# Fitting a nanobody to a Bacteroidota cytoplasmic protein

The surface this nanobody covers is largely helical: a patch of leucines and isoleucines, bordered by acidic and polar side chains. It belongs to a cytoplasmic protein from Bacteroidota, possibly one domain of a longer chain.

Target: MEELHPEILKEICQVEMPFGKYKGTILADLPISYLEWFHRQGMPKGKLGMQLSTIYEIKLNGLMDLLAPIRGKVREEKMKRKVYRF

Starting nanobody: EVQLQESGGGLVQAGGSLRLSCAASGSLTGVLFLGWYRQAPGKQREVVAVIYGDGSLRYVDSVKGRFTISRDNAKNTVYLQMNSLKPEDTAVYYCNVLRNLGRPSTEWGKGTLVTVSS

This is the structural model for those sequences.
């Protein structure tokens, strides 16, 4: 399988947690303690598990500042989408 | 897993140049980002320059125009060309890679000291 996730860094900056205590929270904003709980219990299967594992690895290694440009672009895209036409 | 080894650090006068190398022990596939961090004594580690998996580049503002990150495809090596060095660039420089080959993994080099005297 050659399906790499080249977009996974963008995904963790815009996808929301679909369930649980932090439902609706952008994955990159999840507290490391919550991610640690998943690490201990086993990550969810599939795409969400890969996304959570990736953000966990980033936070554990102190690499959150690498996401800053991506998070900025995501914020800009959301601001443009919220421009209202009254 | 891949091991990273930095070289090229040392003592240099302000205004001088150094070239750091980071050699990987194996193939660098599945890269999400690859680049350089630095840590001055008593400070938090900060990003310096990064190559993302899509080929885009990022530099911290304080080094733009002075530092250039590059990669040698044949040698599994990433470089940091540091020009117009300033005393505030003094730090231990670390090479780092995040990969995803089905699961994420992070590798850090041991670091190489750069000291810039005024």

The structures and outcomes below are all computed predictions, and none has been measured. Numbering is sequential along each chain, with no antibody scheme applied. Every change is made in the binder, mostly in or around its binding loops, CDR1 to CDR3. Each variant is built on and compared with the best design so far, called the template.

## 1. G30→S

Q: What happens to binding when CDR1 carries G30→S?

A: It probably improves, and this variant becomes the template. Neither residue holds a steady contact with the target, so contacts don't explain the gain. Replacing flexible glycine may help the loop keep its shape.

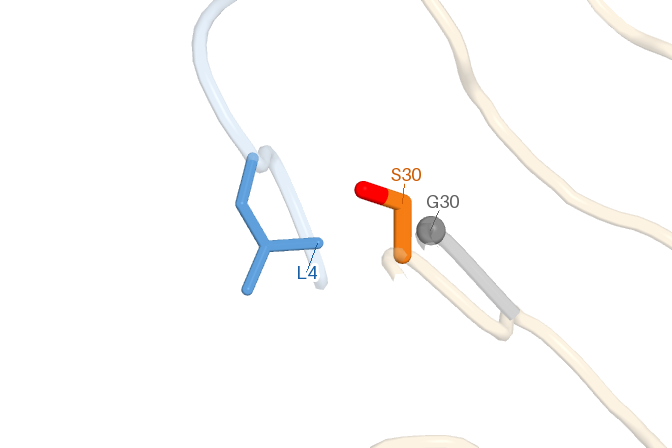
G30→S near target L4, with the old residue in gray, the new one in orange and the target in blue. The close-ups each come from a single predicted structure, whose polar contacts are dashed; only those that persist from model to model count as bonds in the text.

## 2. N100→I

Q: Would N100→I in CDR3 make a stronger or weaker binder?

A: Stronger, by prediction, and the change is kept. Asparagine only grazes target I8 and M50, whereas isoleucine rests against both and adds H5. Binder P104 also gains contact with target M50. A branched hydrocarbon seems to suit this greasy spot better than a polar amide does.

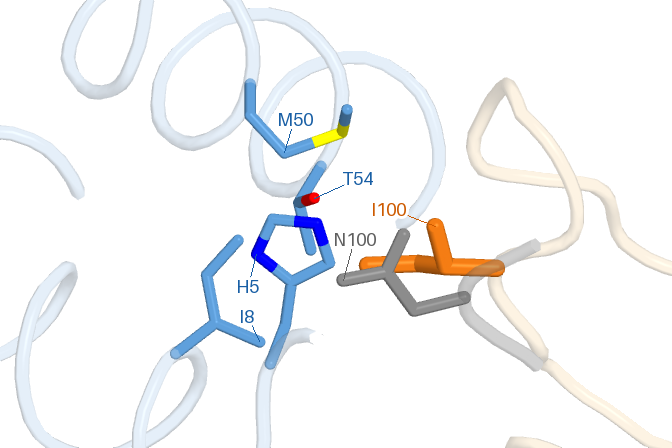
N100→I with target H5, I8, M50 and T54.

## 3. P104→E

Q: Is the P104→E variant stronger or weaker than the template?

A: It is predicted to be far weaker, so proline stays. This CDR3 proline lies against target M50, S53, T54 and E57. With glutamate, the binding arrangement is too uncertain to describe. Losing the ring's fit and rigidity is a plausible cause, perhaps compounded by repulsion from target E57.

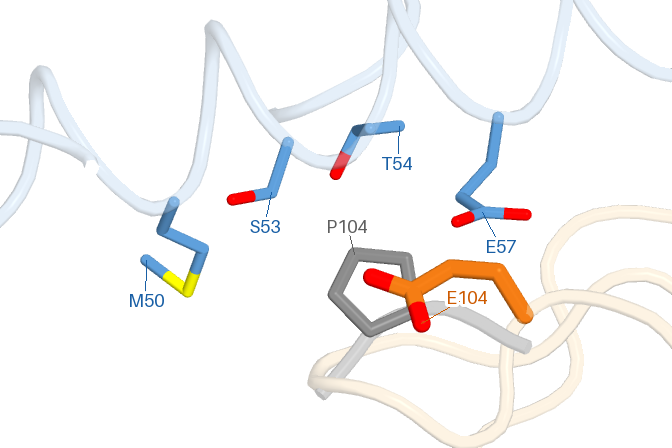
P104→E with target M50, S53, T54 and E57.

## 4. S30→H

Q: Should S30→H count as a downgrade?

A: No, it is a predicted lateral move, and serine remains. Serine skims target E2 and L4, while the larger histidine settles against L4. That closer contact brings no evident benefit.

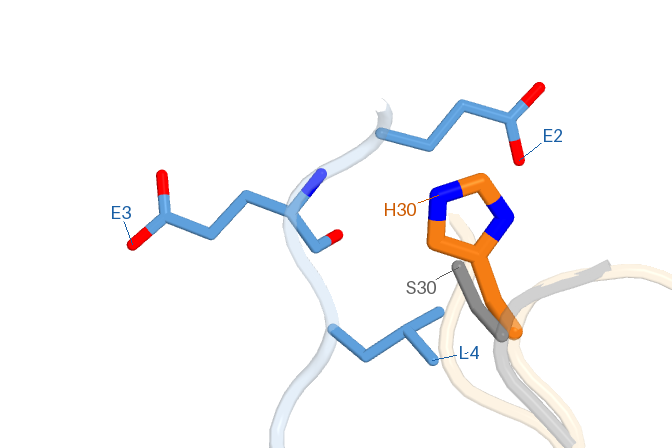
S30→H with target E2, E3 and L4.

## 5. L98→Y

Q: How does binding respond to L98→Y in CDR3?

A: It probably deteriorates sharply, so leucine stays. Leucine meets target I58. Tyrosine instead lies against target T54 and E57, hydrogen-bonding to T54's side chain and backbone.

The nanobody shifts. Its L32 loses target L9, and its F33 and Y37 lose target L66, although its Y52 gains packing there. The bulky ring apparently makes its new bonds at the expense of the wider hydrophobic fit.

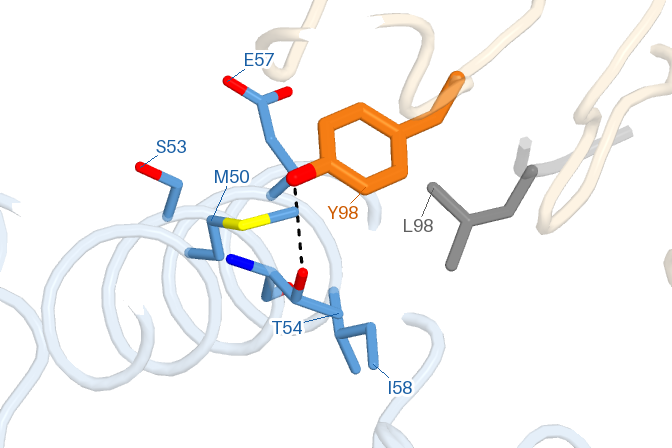
L98→Y with target M50, S53, T54, E57 and I58.

## 6. F33→L

Q: With F33→L in CDR1, would you expect a stronger or weaker binder?

A: Neither; predicted binding is comparable, and the template stands. Phenylalanine touches target L63 and L66, while leucine touches L9 and L66. One nonpolar contact seems to substitute for another.

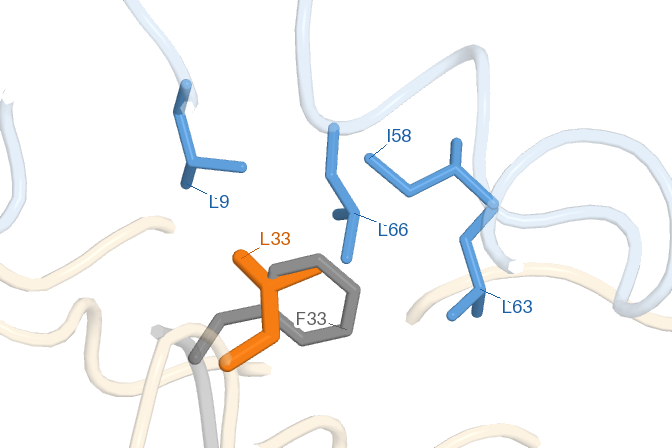
F33→L with target L9, I58, L63 and L66.

## 7. Y52→F

Q: Does the CDR2 variant Y52→F bind more or less strongly than the template?

A: Less strongly, as modelled, so tyrosine is retained. It hydrogen-bonds to the backbone of target L66 and leans on I70. Phenylalanine contacts target L9 and L66 but lacks the hydroxyl for that bond, which likely explains the decline. Elsewhere, binder F33 and D54 gain target I58 and P6 respectively, while binder I100 loses target H5.

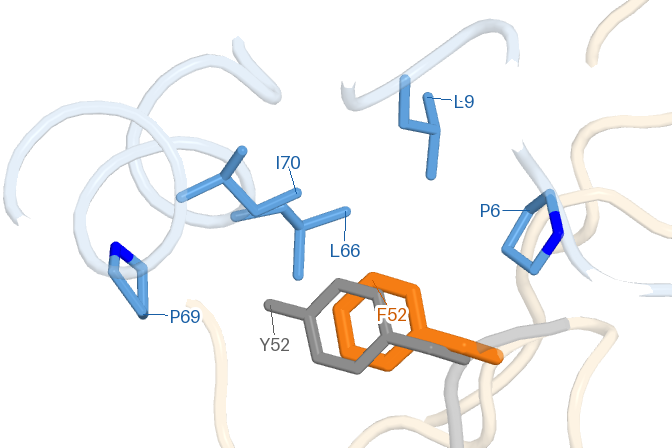
Y52→F with target P6, L9, L66, P69 and I70.

## 8. P104→R

Q: Is P104→R a step down from the template?

A: Yes, a large predicted one, and it is dropped. Arginine keeps target S53 and E57 but gives up M50 and T54, and binder I100 loses target H5. Since both charges fare badly here, proline's compact shape and backbone constraint probably matter more than charge.

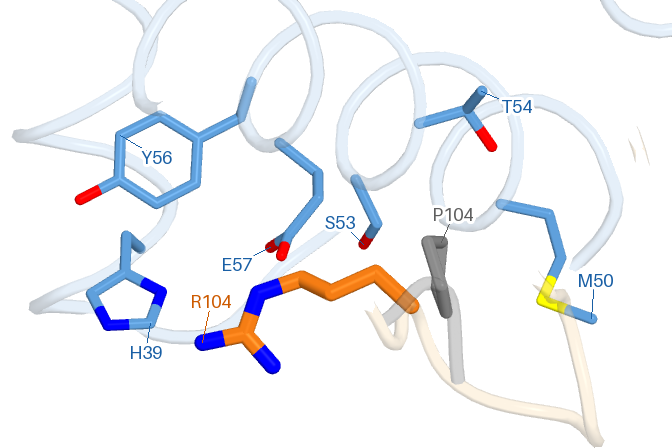
P104→R with target H39, M50, S53, T54, Y56 and E57.

## 9. L32→Y and F33→I

Q: What happens when CDR1 carries both L32→Y and F33→I?

A: Binding probably weakens, and neither is kept. Position 32 trades target I8 for P6 while retaining L9. Position 33 trades target L63 for L9 while retaining L66. The binder moves, taking its Y37 and V47 off target L66 and its I100 off target H5. The new shapes may seat poorly on the nonpolar patch, but neither change can be blamed alone.

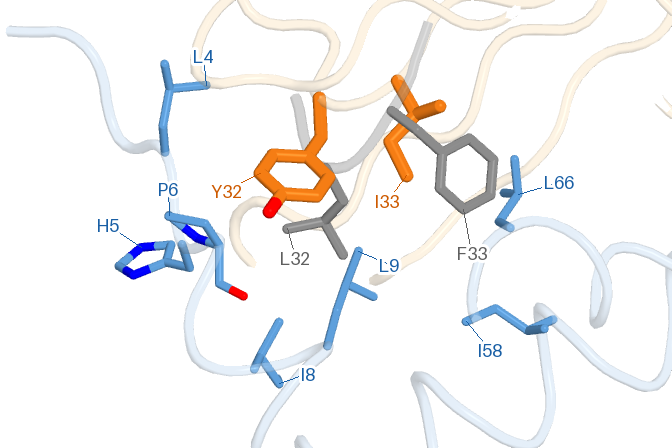
L32→Y and F33→I with target residues including P6, I8, L9 and L66.

## 10. G53→H

Q: Would G53→H in CDR2 strengthen or weaken the binder?

A: Neither, in the prediction, so glycine stays. Glycine has no stable target contact. Histidine hydrogen-bonds to the backbone of target P6 and nestles against P6 and L9. Binder F33 and Y52 also gain packing, while binder I100 loses target H5. The contacts leave it unclear why these additions bring no net gain.

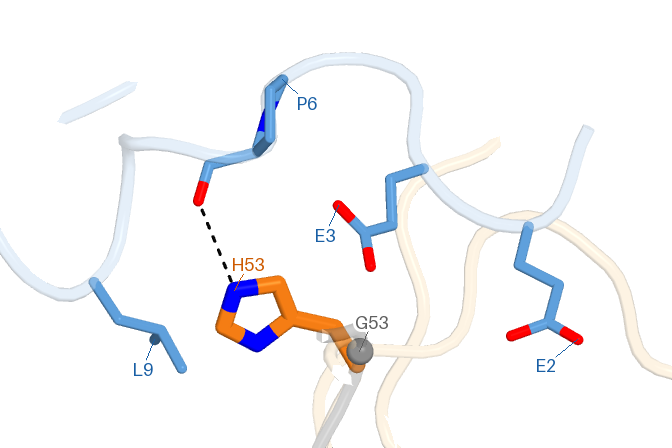
G53→H with target E2, E3, P6 and L9.

## 11. S105→A

Q: Is the CDR3 variant S105→A stronger or weaker than the template?

A: It is expected to be weaker, and is set aside. Both residues only brush target E57, and binder F33 even gains target I58, so contacts offer no explanation. Serine's hydroxyl may support the loop's shape or hydration.

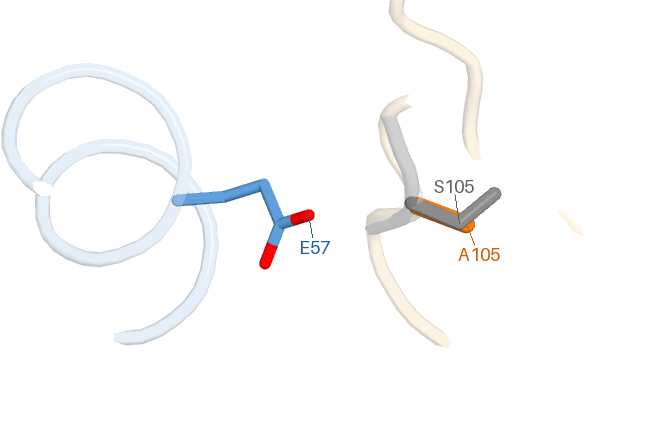
S105→A beside target E57.

## 12. N96→I

Q: Should we consider N96→I a downgrade?

A: No, it is a predicted upgrade and joins the template. At the base of CDR3, asparagine hardly reaches target L63, whereas isoleucine packs against it. Binder F33, Y37 and W108 also meet that leucine, so the change plausibly fills out a hydrophobic cluster.

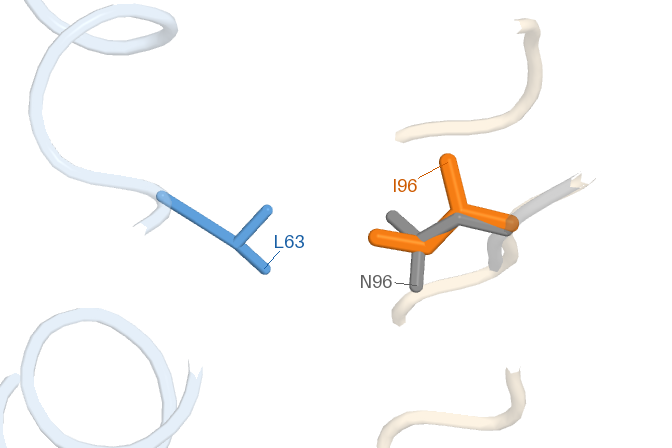
N96→I beside target L63.

## 13. T29→S

Q: What does T29→S in CDR1 do to binding?

A: Binding probably stays level, and threonine remains. It has a glancing contact with target E2, while serine has no steady partner. Threonine's extra methyl group appears to contribute little in this template.

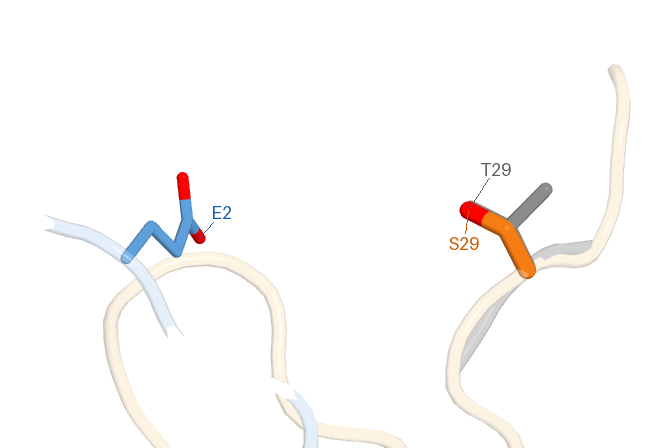
T29→S near target E2.

## 14. S105→T

Q: If S105→T were made, would the binder be stronger or weaker?

A: Neither; computed binding is similar, so serine stays. Both residues make only light contact with target E57. Threonine preserves the hydroxyl that alanine lacks, supporting the idea that this group is useful.

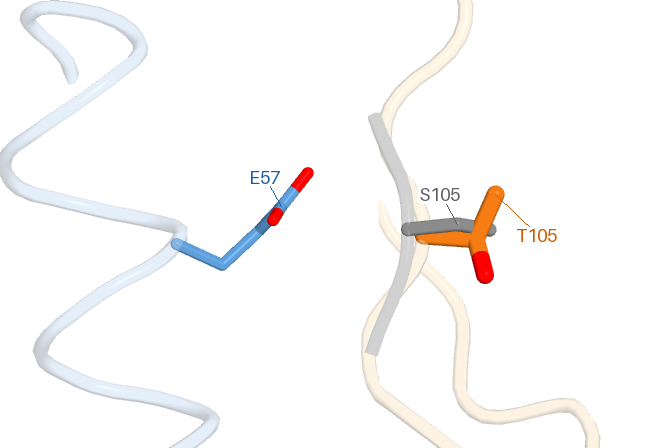
S105→T beside target E57.

## 15. R58→Y

Q: Is the CDR2 variant R58→Y a stronger or weaker binder?

A: It is predicted to be on par with the template, and is not adopted. Both side chains lie against target P69, but tyrosine forfeits arginine's hydrogen bond to the target D65 backbone. Binder V47 gains a bond from its own backbone to D65, and binder Y52 reaches P69. Meanwhile, binder Y37, V47 and V50 lose target L66. The gains and losses seem to cancel.

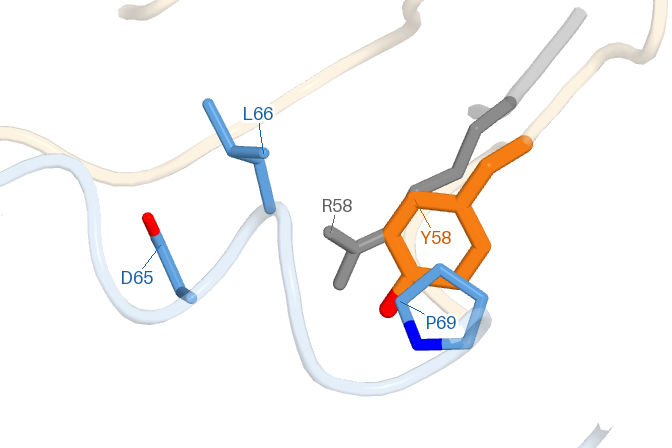
R58→Y with target D65, L66 and P69.

## 16. V31→P

Q: Does V31→P in CDR1 amount to a downgrade?

A: No, the prediction is essentially level, and the template is unchanged. Neither valine nor proline touches the target consistently. The loop seems to tolerate proline's restricted backbone.

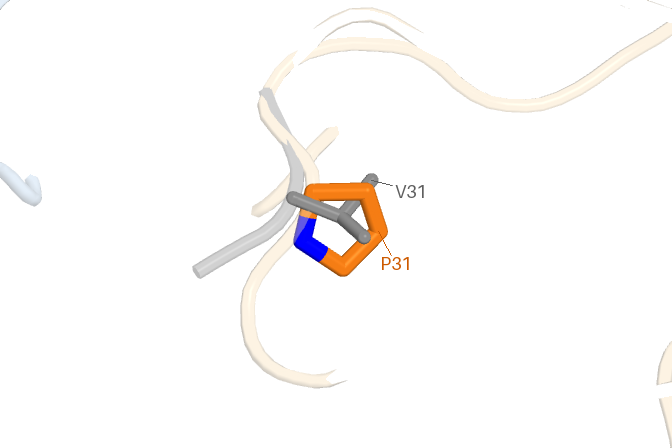
V31→P, with no target residue close enough to be drawn.

## 17. V31→P and R58→Y

Q: What happens to binding with V31→P and R58→Y together?

A: It probably improves, and both enter the template. Tyrosine again keeps target P69 without arginine's bond to D65, and binder Y37, V47 and V50 again lose target L66. Proline now grazes target E2, where valine had no steady contact. E2 also gains hydrogen bonds from binder T29's side chain and backbone and from binder S30's backbone.

Neither change helps alone. Perhaps tyrosine adjusts the seating just enough for a stiffer CDR1 to engage the target's N-terminus.

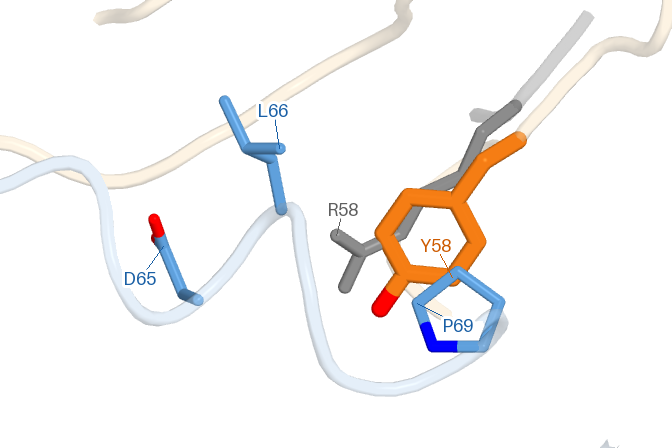
R58→Y, one of this variant's two changes, with target D65, L66 and P69.

## 18. R99→G

Q: Would R99→G in CDR3 leave the binder stronger or weaker?

A: Far weaker, by prediction, so arginine stays. It lies against target E2 and forms a salt bridge with it, while glycine merely skims target L4. The bonds from binder T29 and S30 to E2 vanish too. New contacts from binder L32 to target L4 and binder L98 to target E57 do not compensate. Arginine likely holds E2 where CDR1 can reach it, and glycine may also loosen CDR3.

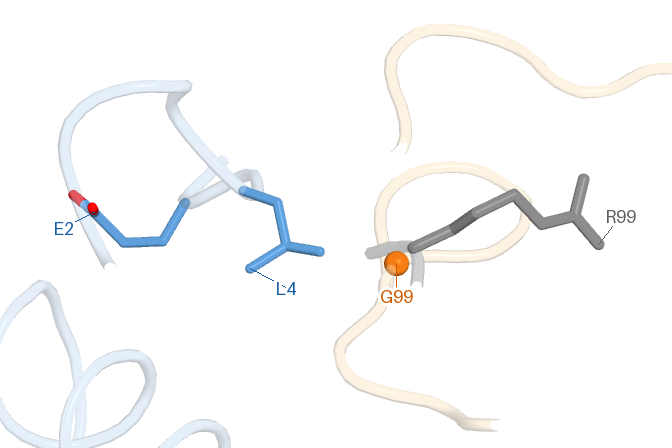
R99→G with target E2 and L4.

## What this target wants

The best design carries G30→S, V31→P, R58→Y, N96→I and N100→I. It is predicted to bind far better than the starting nanobody, with a confidently modelled interface.

Final nanobody: EVQLQESGGGLVQAGGSLRLSCAASGSLTSPLFLGWYRQAPGKQREVVAVIYGDGSLYYVDSVKGRFTISRDNAKNTVYLQMNSLKPEDTAVYYCIVLRILGRPSTEWGKGTLVTVSS

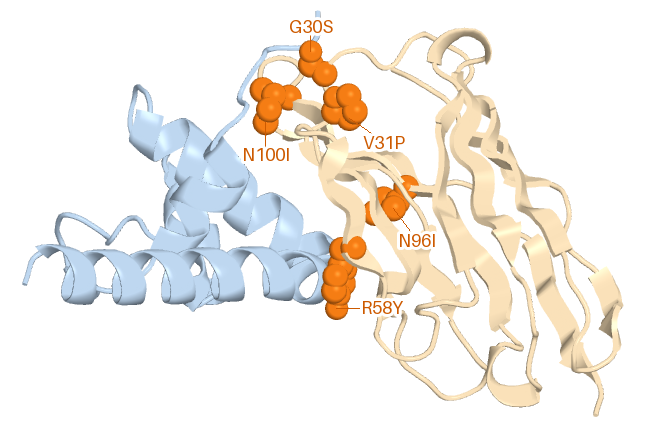
The final complex, with the target in pale blue, the binder in pale orange and side chains that differ from the start as orange spheres.

The predictions favor nonpolar side chains that fit the hydrophobic patch: binder I96 on target L63, binder L98 on target I58, binder I100 on target H5 and M50, and binder L32 on target I8 and L9. Binder position 33 accepts phenylalanine or leucine, while 104 favors proline against the target helix spanning M50 to E57.

Around that patch, they favor well-placed polar groups. Binder Y52 bonds to the target L66 backbone, binder Y37 to target D65, and binder T106 to target E57 and N61, though the last two binder positions are untested. Binder R99 pairs with target E2, joined by binder T29 and S30 when P31 and Y58 are present together. Binder position 105 prefers serine or threonine to alanine.

The predictions argue against glycine at binder positions 30 or 99, tyrosine at 98, a charged residue at 104, removing the hydroxyl at 52 or 105, and combining L32→Y with F33→I. Above all, they favor additions that leave the existing fit largely intact.